A binder for this site on tyrosine decarboxylase 1-like, from Mesangiospermae, has to cover a chemically mixed surface. The strands and loops there present aliphatic and aromatic side chains alongside an arginine, a histidine and backbone groups, so burying the nonpolar parts risks cutting polar atoms off from water. The starting design is a 69-residue minibinder that lays two helices across this surface. All structures and binding outcomes described here are predictions from a modeled interface, and none is measured.

Target sequence: MAKHFEDKVTMDKRFEIVVPRNFAMVCFQLLPPSVKDLEDETLRQSSELERANEINRKLLESINSTGRIYMIHAVVGGVYMIRFAVGASLAEDCHVNLAWKVVQEHAEAILKAC

Starting binder sequence: SRHMVMQLIKLNKRHLRLIDREIYKVIKRAERNGKYSKKAIRMLKFLYELKASTIKKLNELQAEFKALQ

Modelled complex:
Amino acid sequence: MAKHFEDKVTMDKRFEIVVPRNFAMVCFQLLPPSVKDLEDETLRQSSELERANEINRKLLESINSTGRIYMIHAVVGGVYMIRFAVGASLAEDCHVNLAWKVVQEHAEAILKAC
Amino acid sequence: SRHMVMQLIKLNKRHLRLIDREIYKVIKRAERNGKYSKKAIRMLKFLYELKASTIKKLNELQAEFKALQ
């Protein structure tokens, strides 16, 4: 399935997909743990954006440092997102499972360090 | 490393082609419908910003690649 990676990311609540379903690429973020600031929702939301951008930058650096897979990023509207292309020919399906495994492993390590 | 930078360049170029294809699809659907919906306008704004971010990163990576030995 050309959306195999998208389906895997969708099933993991630690991540958020930031493009429409069935898009030519999967753009996603790892979500940080919620900040405990019940009295100032605006500051909490701004802090969460900054935290999300930082952990996704670290996640992407961690993934790419392995040399097992490579992914890229984009910044749209101040949001740092990680991109994985789907639907390319030859060997893409075998890379989907590897790519997702690597993403999950490095995300777990990043979140535990938070 | 020079190898990692080259791979990232290749990926950004591939994503530029994918972005251009998505833009084309949105435009062609709007032409068939005779108008641009609000959803289509939002998608085009997102795609053009995504394209700009990709081009900016590609230029940075190409400069980095030339600087490495």
């Amino acid at each position: 399935m050309a959306k195999h990676f998208e389906d895997k990311v969708t099933m993991d609540k630690r991540f958020e997909i930031v493009v429409p379903r069935n898009f030519a690429m999967v753009c996603f973020q790892l979500l940080p743990p919620s900040v405990k600031d019940l009295e100032d929702e605006t500051l909490r939301q701004s802090s969460e954006l900054e935290r999300a951008n930082e952990i996704n930058r670290k996640l992407l650096e961690s993934i790419n440092s392995t040399g097992r897979i490579y992914m890229i990023h984009a910044v749209v509207g101040g949001v740092y997102m990680i991109r994985f292309a789907v639907g390319a020919s030859l060997a893409e399906d075998c890379h989907v499972n590897l790519a997702w495994k690597v993403v999950q492993e490095h995300a777990e390590a990043i979140l535990k360090a938070c | 490393s020079r190898h990692m930078v080259m791979q990232l360049i290749k990926l950004n170029k591939r994503h530029l082609r994918l972005i251009d294809r998505e833009i084309y699809k949105v435009i062609k659907r709007a032409e068939r419908n005779g108008k641009y919906s609000k959803k289509a306008i939002r998608m085009l704004k997102f795609l053009y910003e995504l394209k700009a971010s990709t081009i900016k990163k590609l230029n940075e990576l190409q400069a980095e690649f030339k600087a490495l030995q």

Each variant makes one change to the working design, meaning the best binder so far, and is compared with it.

The variant with phenylalanine in place of Leu8 is predicted to engage the target less strongly than the starting design. In the first helix, leucine rests against target Tyr70, and the ring keeps that contact while also reaching target Asn64. However, binder Met4 loses target Asn64, binder Asn12 loses its hydrogen bond to target Arg83, and binder Glu22 leaves target Ala24. The added bulk may unsettle the helix, and leucine stays.

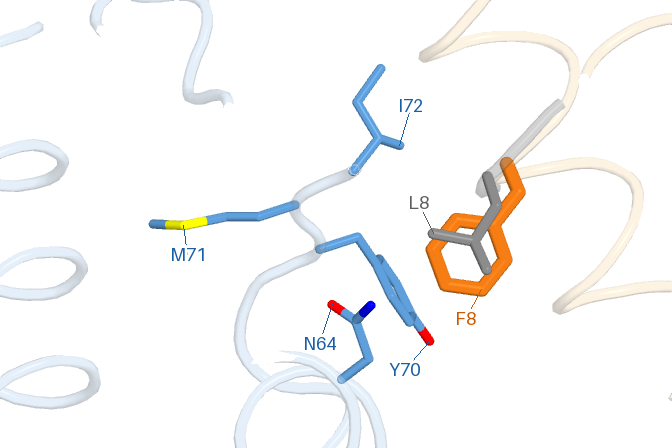
Phenylalanine (orange) in place of binder Leu8 (gray), with target Asn64, Tyr70, Met71 and Ile72 in blue. These views use one predicted model apiece and draw its polar contacts as dashes; the text counts only contacts that most of the models share.

With alanine in place of Leu11, the binder is expected to come out about level with the working design. This first-helix leucine touches target Tyr70, Met71 and Ile72, of which alanine reaches only Ile72, and binder Leu8 also parts from Tyr70. The contacts do not explain why so much packing can be spared. The change is not adopted.

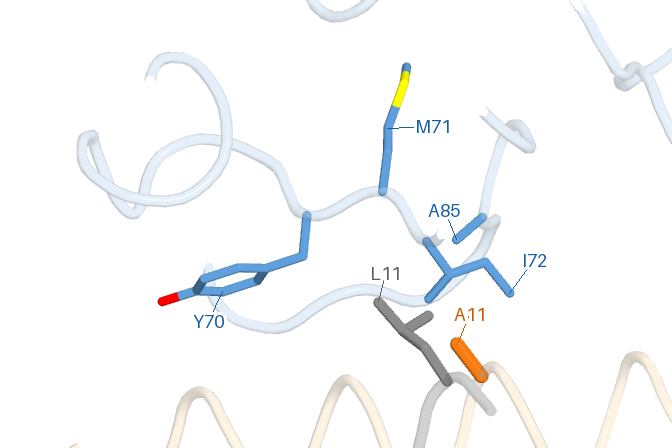
Alanine in place of binder Leu11, near target Tyr70, Met71, Ile72 and Ala85.

Carrying tryptophan in place of Met43, the binder is predicted to attach more firmly. From the second helix, methionine meets only target Pro20, whereas the indole spreads across Val19, Pro20 and Phe23 of that target loop. A broad, flat ring probably covers this nonpolar patch better than a thin, flexible chain, even though binder Glu22 loses target Ala24. Trp43 enters the working design.

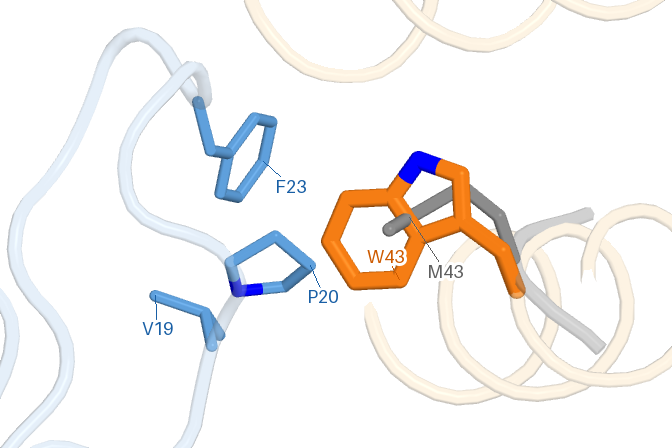
Tryptophan in place of binder Met43, with target Val19, Pro20 and Phe23.

With lysine in place of Met4, the computed affinity stays about where it was. Near the start of the first helix, methionine lies against target Asn64 and Tyr70, and lysine retains only the tyrosine. Its methylene groups may be an adequate substitute against that ring. The working design keeps Met4.

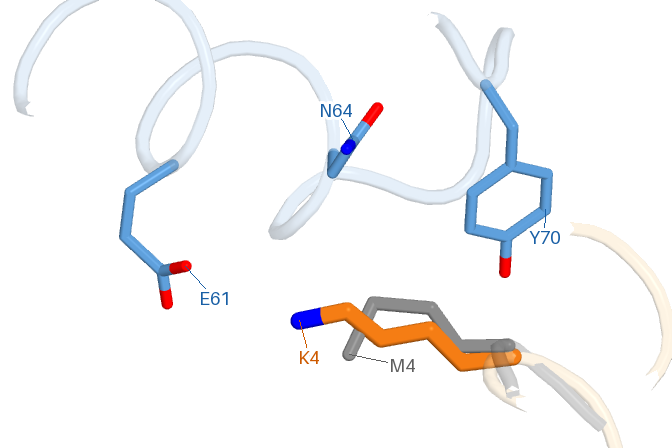
Lysine in place of binder Met4, near target Glu61, Asn64 and Tyr70.

The variant with isoleucine in place of Leu18 engages the target about as strongly as the working design in the model. This first-helix position trades target Ala24 for Phe23 while keeping Met25, and binder Leu50 gains target Met25 as well. The two isomers seem to offer equivalent nonpolar packing, and leucine is retained.

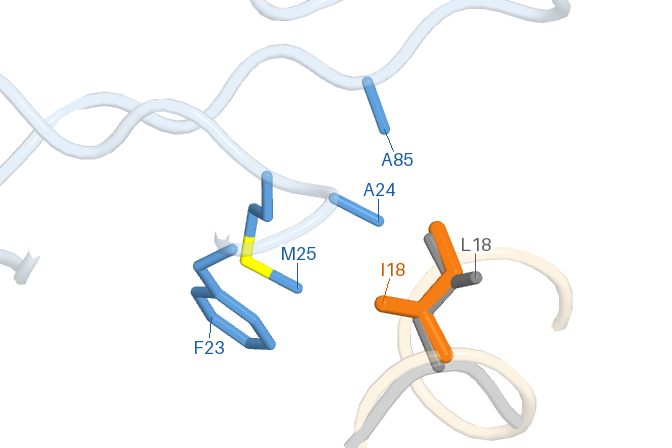
Isoleucine in place of binder Leu18, with target Phe23, Ala24, Met25 and Ala85.

Aspartate in place of Ser53 is predicted to come out ahead of the working design. Serine, in the second helix, forms a hydrogen bond to the backbone of target Val75. Aspartate preserves that bond and also fits against target Ala74 and Val75, while binder Leu8 loses target Tyr70. A carboxylate is a good acceptor for a backbone amide, which together with the closer fit may account for the gain. Asp53 is carried forward alongside Trp43.

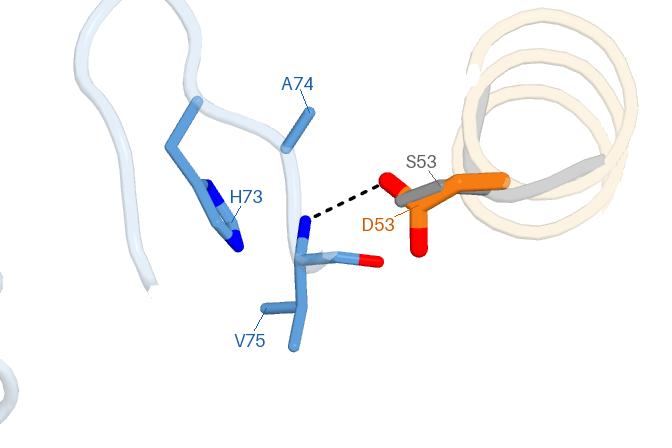
Aspartate in place of binder Ser53, beside target His73, Ala74 and Val75.

Carrying histidine in place of Phe46, the binder is expected to attach far less firmly. The phenyl ring projects from the second helix into a hydrophobic cluster of target Val19, Val76 and Met81. The variant cannot be placed reliably on the target, so its contacts are unknown, but a smaller, polar ring plausibly suits that cluster poorly. Phe46 stays.

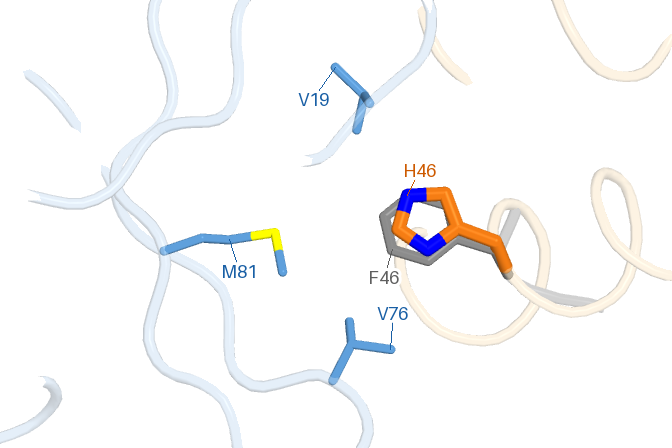
Histidine in place of binder Phe46, laid onto the earlier design's pose, with target Val19, Val76 and Met81.

With tyrosine in place of Asn12, the predicted affinity hardly moves. Both side chains touch target Ile72 from the first helix, but the hydrogen bond to target Arg83 gives way to one with the backbone of target His73. Binder Leu8 also regains target Tyr70. Exchanging one polar partner for another appears to be an even trade, and the change is set aside.

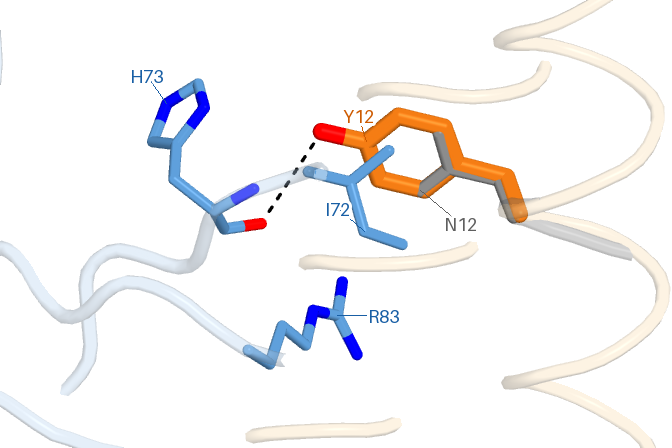
Tyrosine in place of binder Asn12, with target Ile72, His73 and Arg83.

The variant with valine in place of Leu11 is computed to engage the target less strongly than the working design. Valine keeps target Ile72 but loses Tyr70 and Met71. Elsewhere, binder His3 leaves target Tyr70 as binder Leu8 returns to it, and binder Leu50 leaves target Val76. Target Arg83 loses its hydrogen bond with binder Asn12, forms a salt bridge with binder Asp53 and comes close to the positive charge of binder Lys57. Since alanine is tolerated here, short reach alone is an unlikely cause, and branching next to the backbone may instead disturb how the helix sits. Leucine remains.

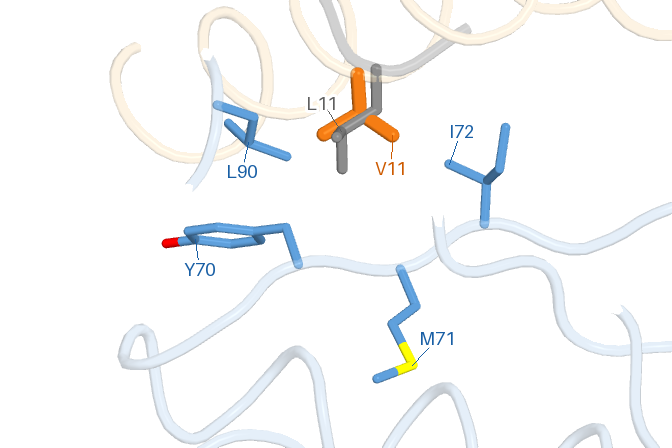
Valine in place of binder Leu11, near target Tyr70, Met71, Ile72 and Leu90.

Isoleucine in place of Leu18, now in a binder that contains Asp53, is expected to come out roughly level with the working design. Contact again shifts from target Ala24 to Phe23 with Met25 retained, and binder Leu50 again picks up target Met25. The position seems indifferent to this difference in shape, and it remains leucine.

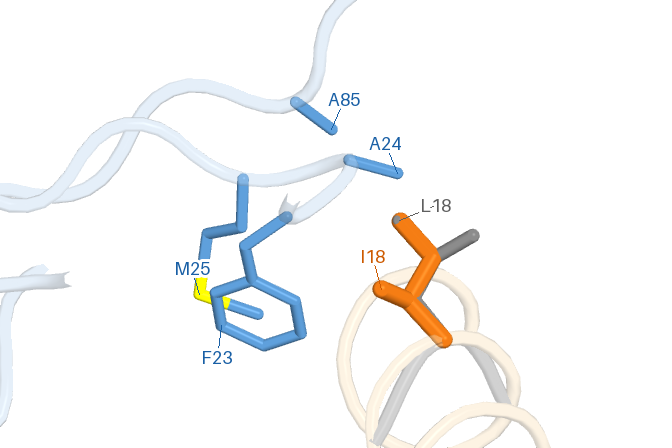
Isoleucine in place of binder Leu18, shown with target Phe23, Ala24, Met25 and Ala85.

Carrying alanine in place of Phe46, the binder is predicted to attach much less firmly. The methyl group finds no lasting contact where the ring met target Val19, Val76 and Met81. Binder His3 and Asp53 also lose their packing with target Tyr70 and Val75, respectively, and the hydrogen bond from binder Asn12 to target Arg83 disappears. Leaving the cluster uncovered appears to loosen both helices, and the change is discarded.

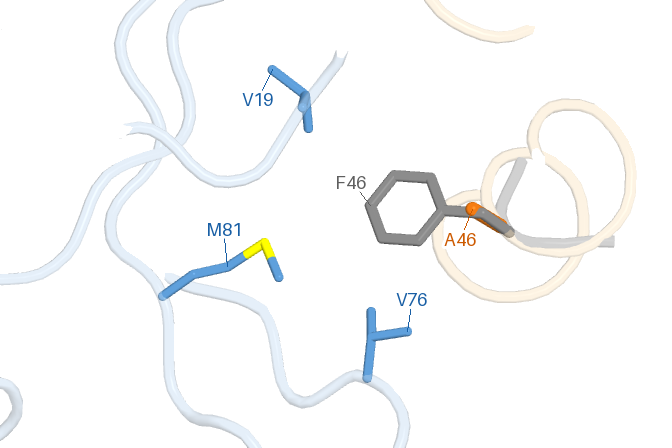
Alanine in place of binder Phe46, with target Val19, Val76 and Met81.

With valine in place of Met4, the modeled affinity is essentially unchanged. Like lysine, valine holds on to target Tyr70 and gives up target Asn64, and here binder His3 also slips off the tyrosine. Methionine's reach to the asparagine therefore seems to contribute little. The working design is left as it is.

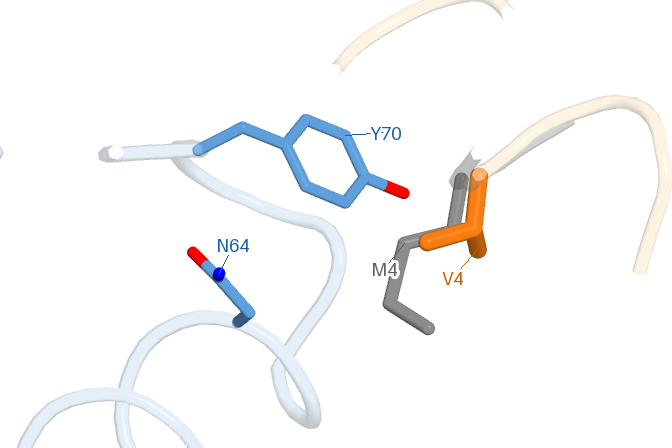
Valine in place of binder Met4, near target Asn64 and Tyr70.

The variant with tyrosine in place of Phe46 is predicted to engage the target far less strongly than the working design. No trustworthy bound arrangement emerges to compare with phenylalanine's contacts at target Val19, Val76 and Met81. Tyrosine adds only a hydroxyl, so one reasonable inference is that this polar group is costly to bury among nonpolar side chains. Phenylalanine is kept.

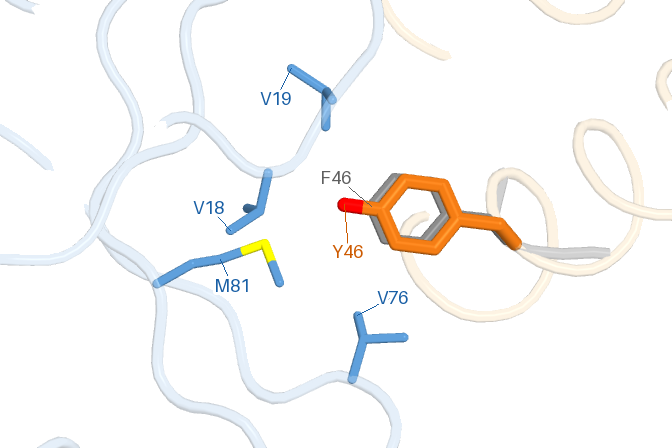
Tyrosine in place of binder Phe46, laid onto the earlier design's pose, with target Val18, Val19, Val76 and Met81.

Glutamine in place of Lys57 is expected to come out about even with the working design. The second-helix lysine simply leans on target His73, whereas glutamine also forms hydrogen bonds to that residue's backbone and side chain. Binder Leu8 regains target Tyr70, but binder Asn12 loses its bond to target Arg83. The new bonds may only repay that loss and the cost of displacing water. Lys57 stays.

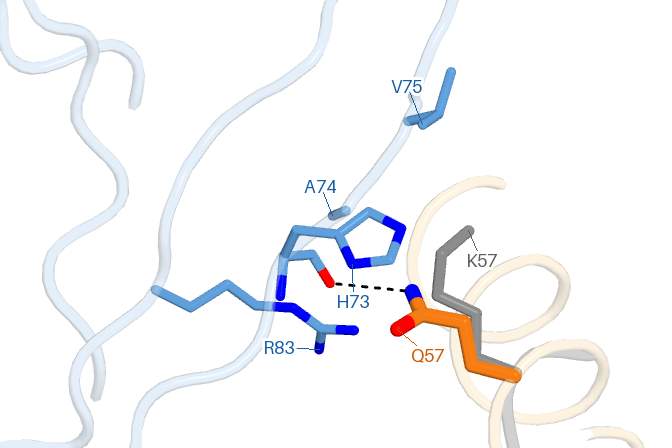
Glutamine in place of binder Lys57, with target His73, Ala74, Val75 and Arg83.

Carrying tyrosine in place of His15, the binder is computed to attach far less firmly. Histidine sits midway along the first helix among target Met25, Ile72, Arg83, Phe84 and Ala85. Tyrosine keeps these neighbors, adds target Ala88 and forms hydrogen bonds to the backbone of target Arg83, Phe84 and Ala85, while binder Asn12 loses its bond to Arg83. These contacts do not explain so large a decline, although the longer side chain might crowd the site. Histidine is retained.

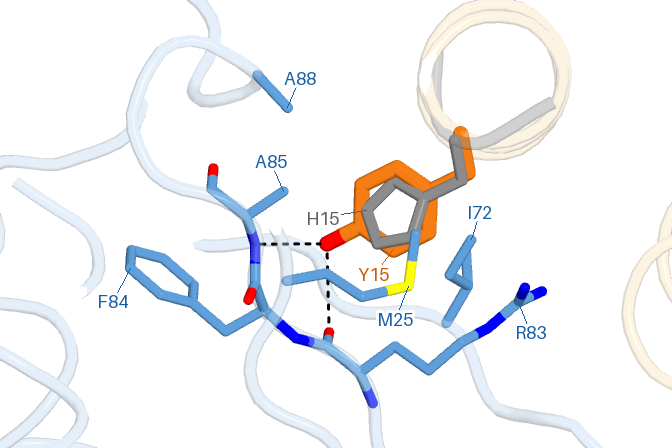
Tyrosine in place of binder His15, among target Met25, Ile72, Arg83, Phe84, Ala85 and Ala88.

With tryptophan in place of Leu47, the predicted affinity moves downward. Leucine, in the second helix, contacts target Phe23, while the indole meets target Asn22 and Met25 instead. Binder Trp43 and Glu22 lose Phe23 too, the glutamate shifting to target Ala24, and binder His15 loses target Phe84. The large ring probably disrupts the packing around target Phe23, and the change is dropped.

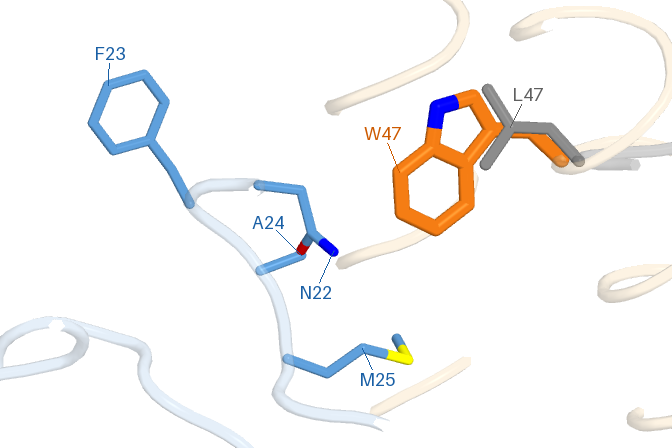
Tryptophan in place of binder Leu47, beside target Asn22, Phe23, Ala24 and Met25.

The variant with phenylalanine in place of Leu11 engages the target much less strongly than the working design in the model. The ring touches target Tyr70 and Ile72 but no longer Met71. Alanine gives up that same contact without penalty, so its loss does not account for the result, and a rigid ring may simply fit this space badly. Leu11 stays.

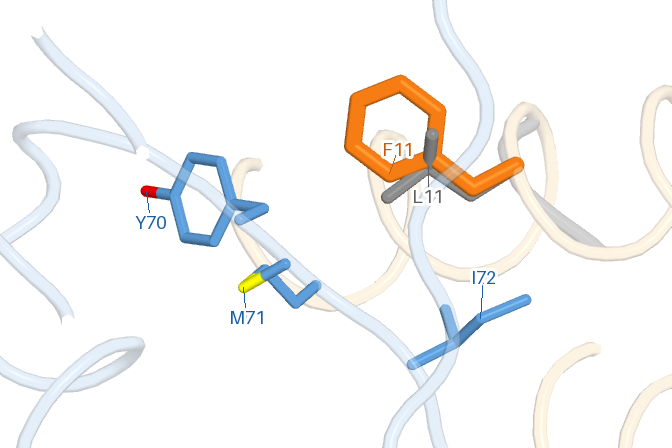
Phenylalanine in place of binder Leu11, with target Tyr70, Met71 and Ile72.

Tryptophan in place of Phe46 is predicted to come out about level with the working design. The indole meets the same target residues as the phenyl ring, Val19, Val76 and Met81, and binder Leu8 gains target Ile72. The cluster seems to accept either large, mostly nonpolar ring, in contrast to alanine, histidine and tyrosine. The working design keeps phenylalanine.

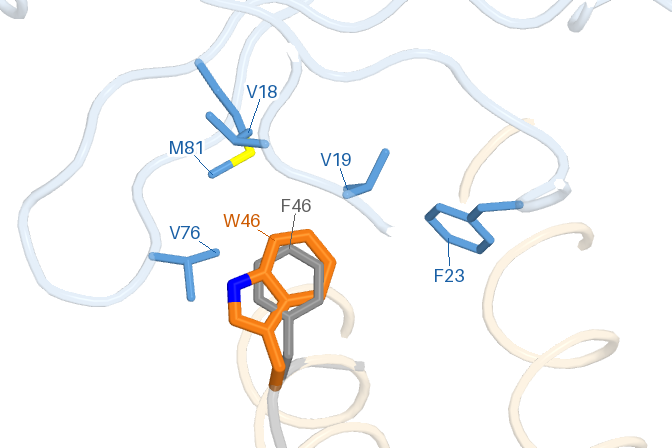
Tryptophan in place of binder Phe46, with target Val18, Val19, Phe23, Val76 and Met81.

The best design overall carries tryptophan in place of Met43 and aspartate in place of Ser53. It is predicted to bind far better than the starting design, and its interface is modeled with confidence.

Final binder sequence: SRHMVMQLIKLNKRHLRLIDREIYKVIKRAERNGKYSKKAIRWLKFLYELKADTIKKLNELQAEFKALQ

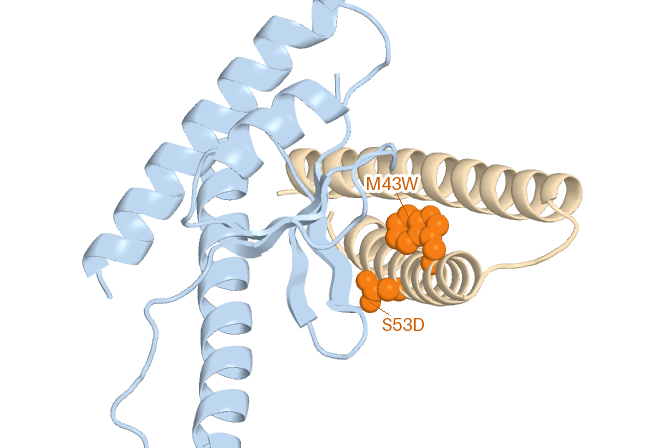
The whole final complex, with the target in pale blue, the binder in pale orange and the changed side chains, Trp43 and Asp53, as orange spheres.

On the binder's second helix, the predictions favor a large, mostly nonpolar ring at position 46, either phenylalanine or tryptophan, against target Val19, Val76 and Met81. They also favor tryptophan at 43 across target Val19, Pro20 and Phe23, leucine at 47 against the same Phe23, and aspartate at 53 bonded to the backbone of target Val75. On the first helix, they favor histidine at 15 beside target Arg83 to Ala85, and leucine at 11 against target Tyr70 to Ile72, with alanine tolerated there. Binder positions 4, 12, 18 and 57 accept the alternatives tried without clear gain.

The changes to avoid, according to the predictions, are a small side chain or a more polar ring at binder position 46, valine at 11, and the bulkier aromatics tried at 8, 11, 15 and 47. Extra hydrogen bonds alone do not ensure better predicted binding, and added bulk appears to help where it covers more nonpolar target surface while leaving the surrounding packing largely intact.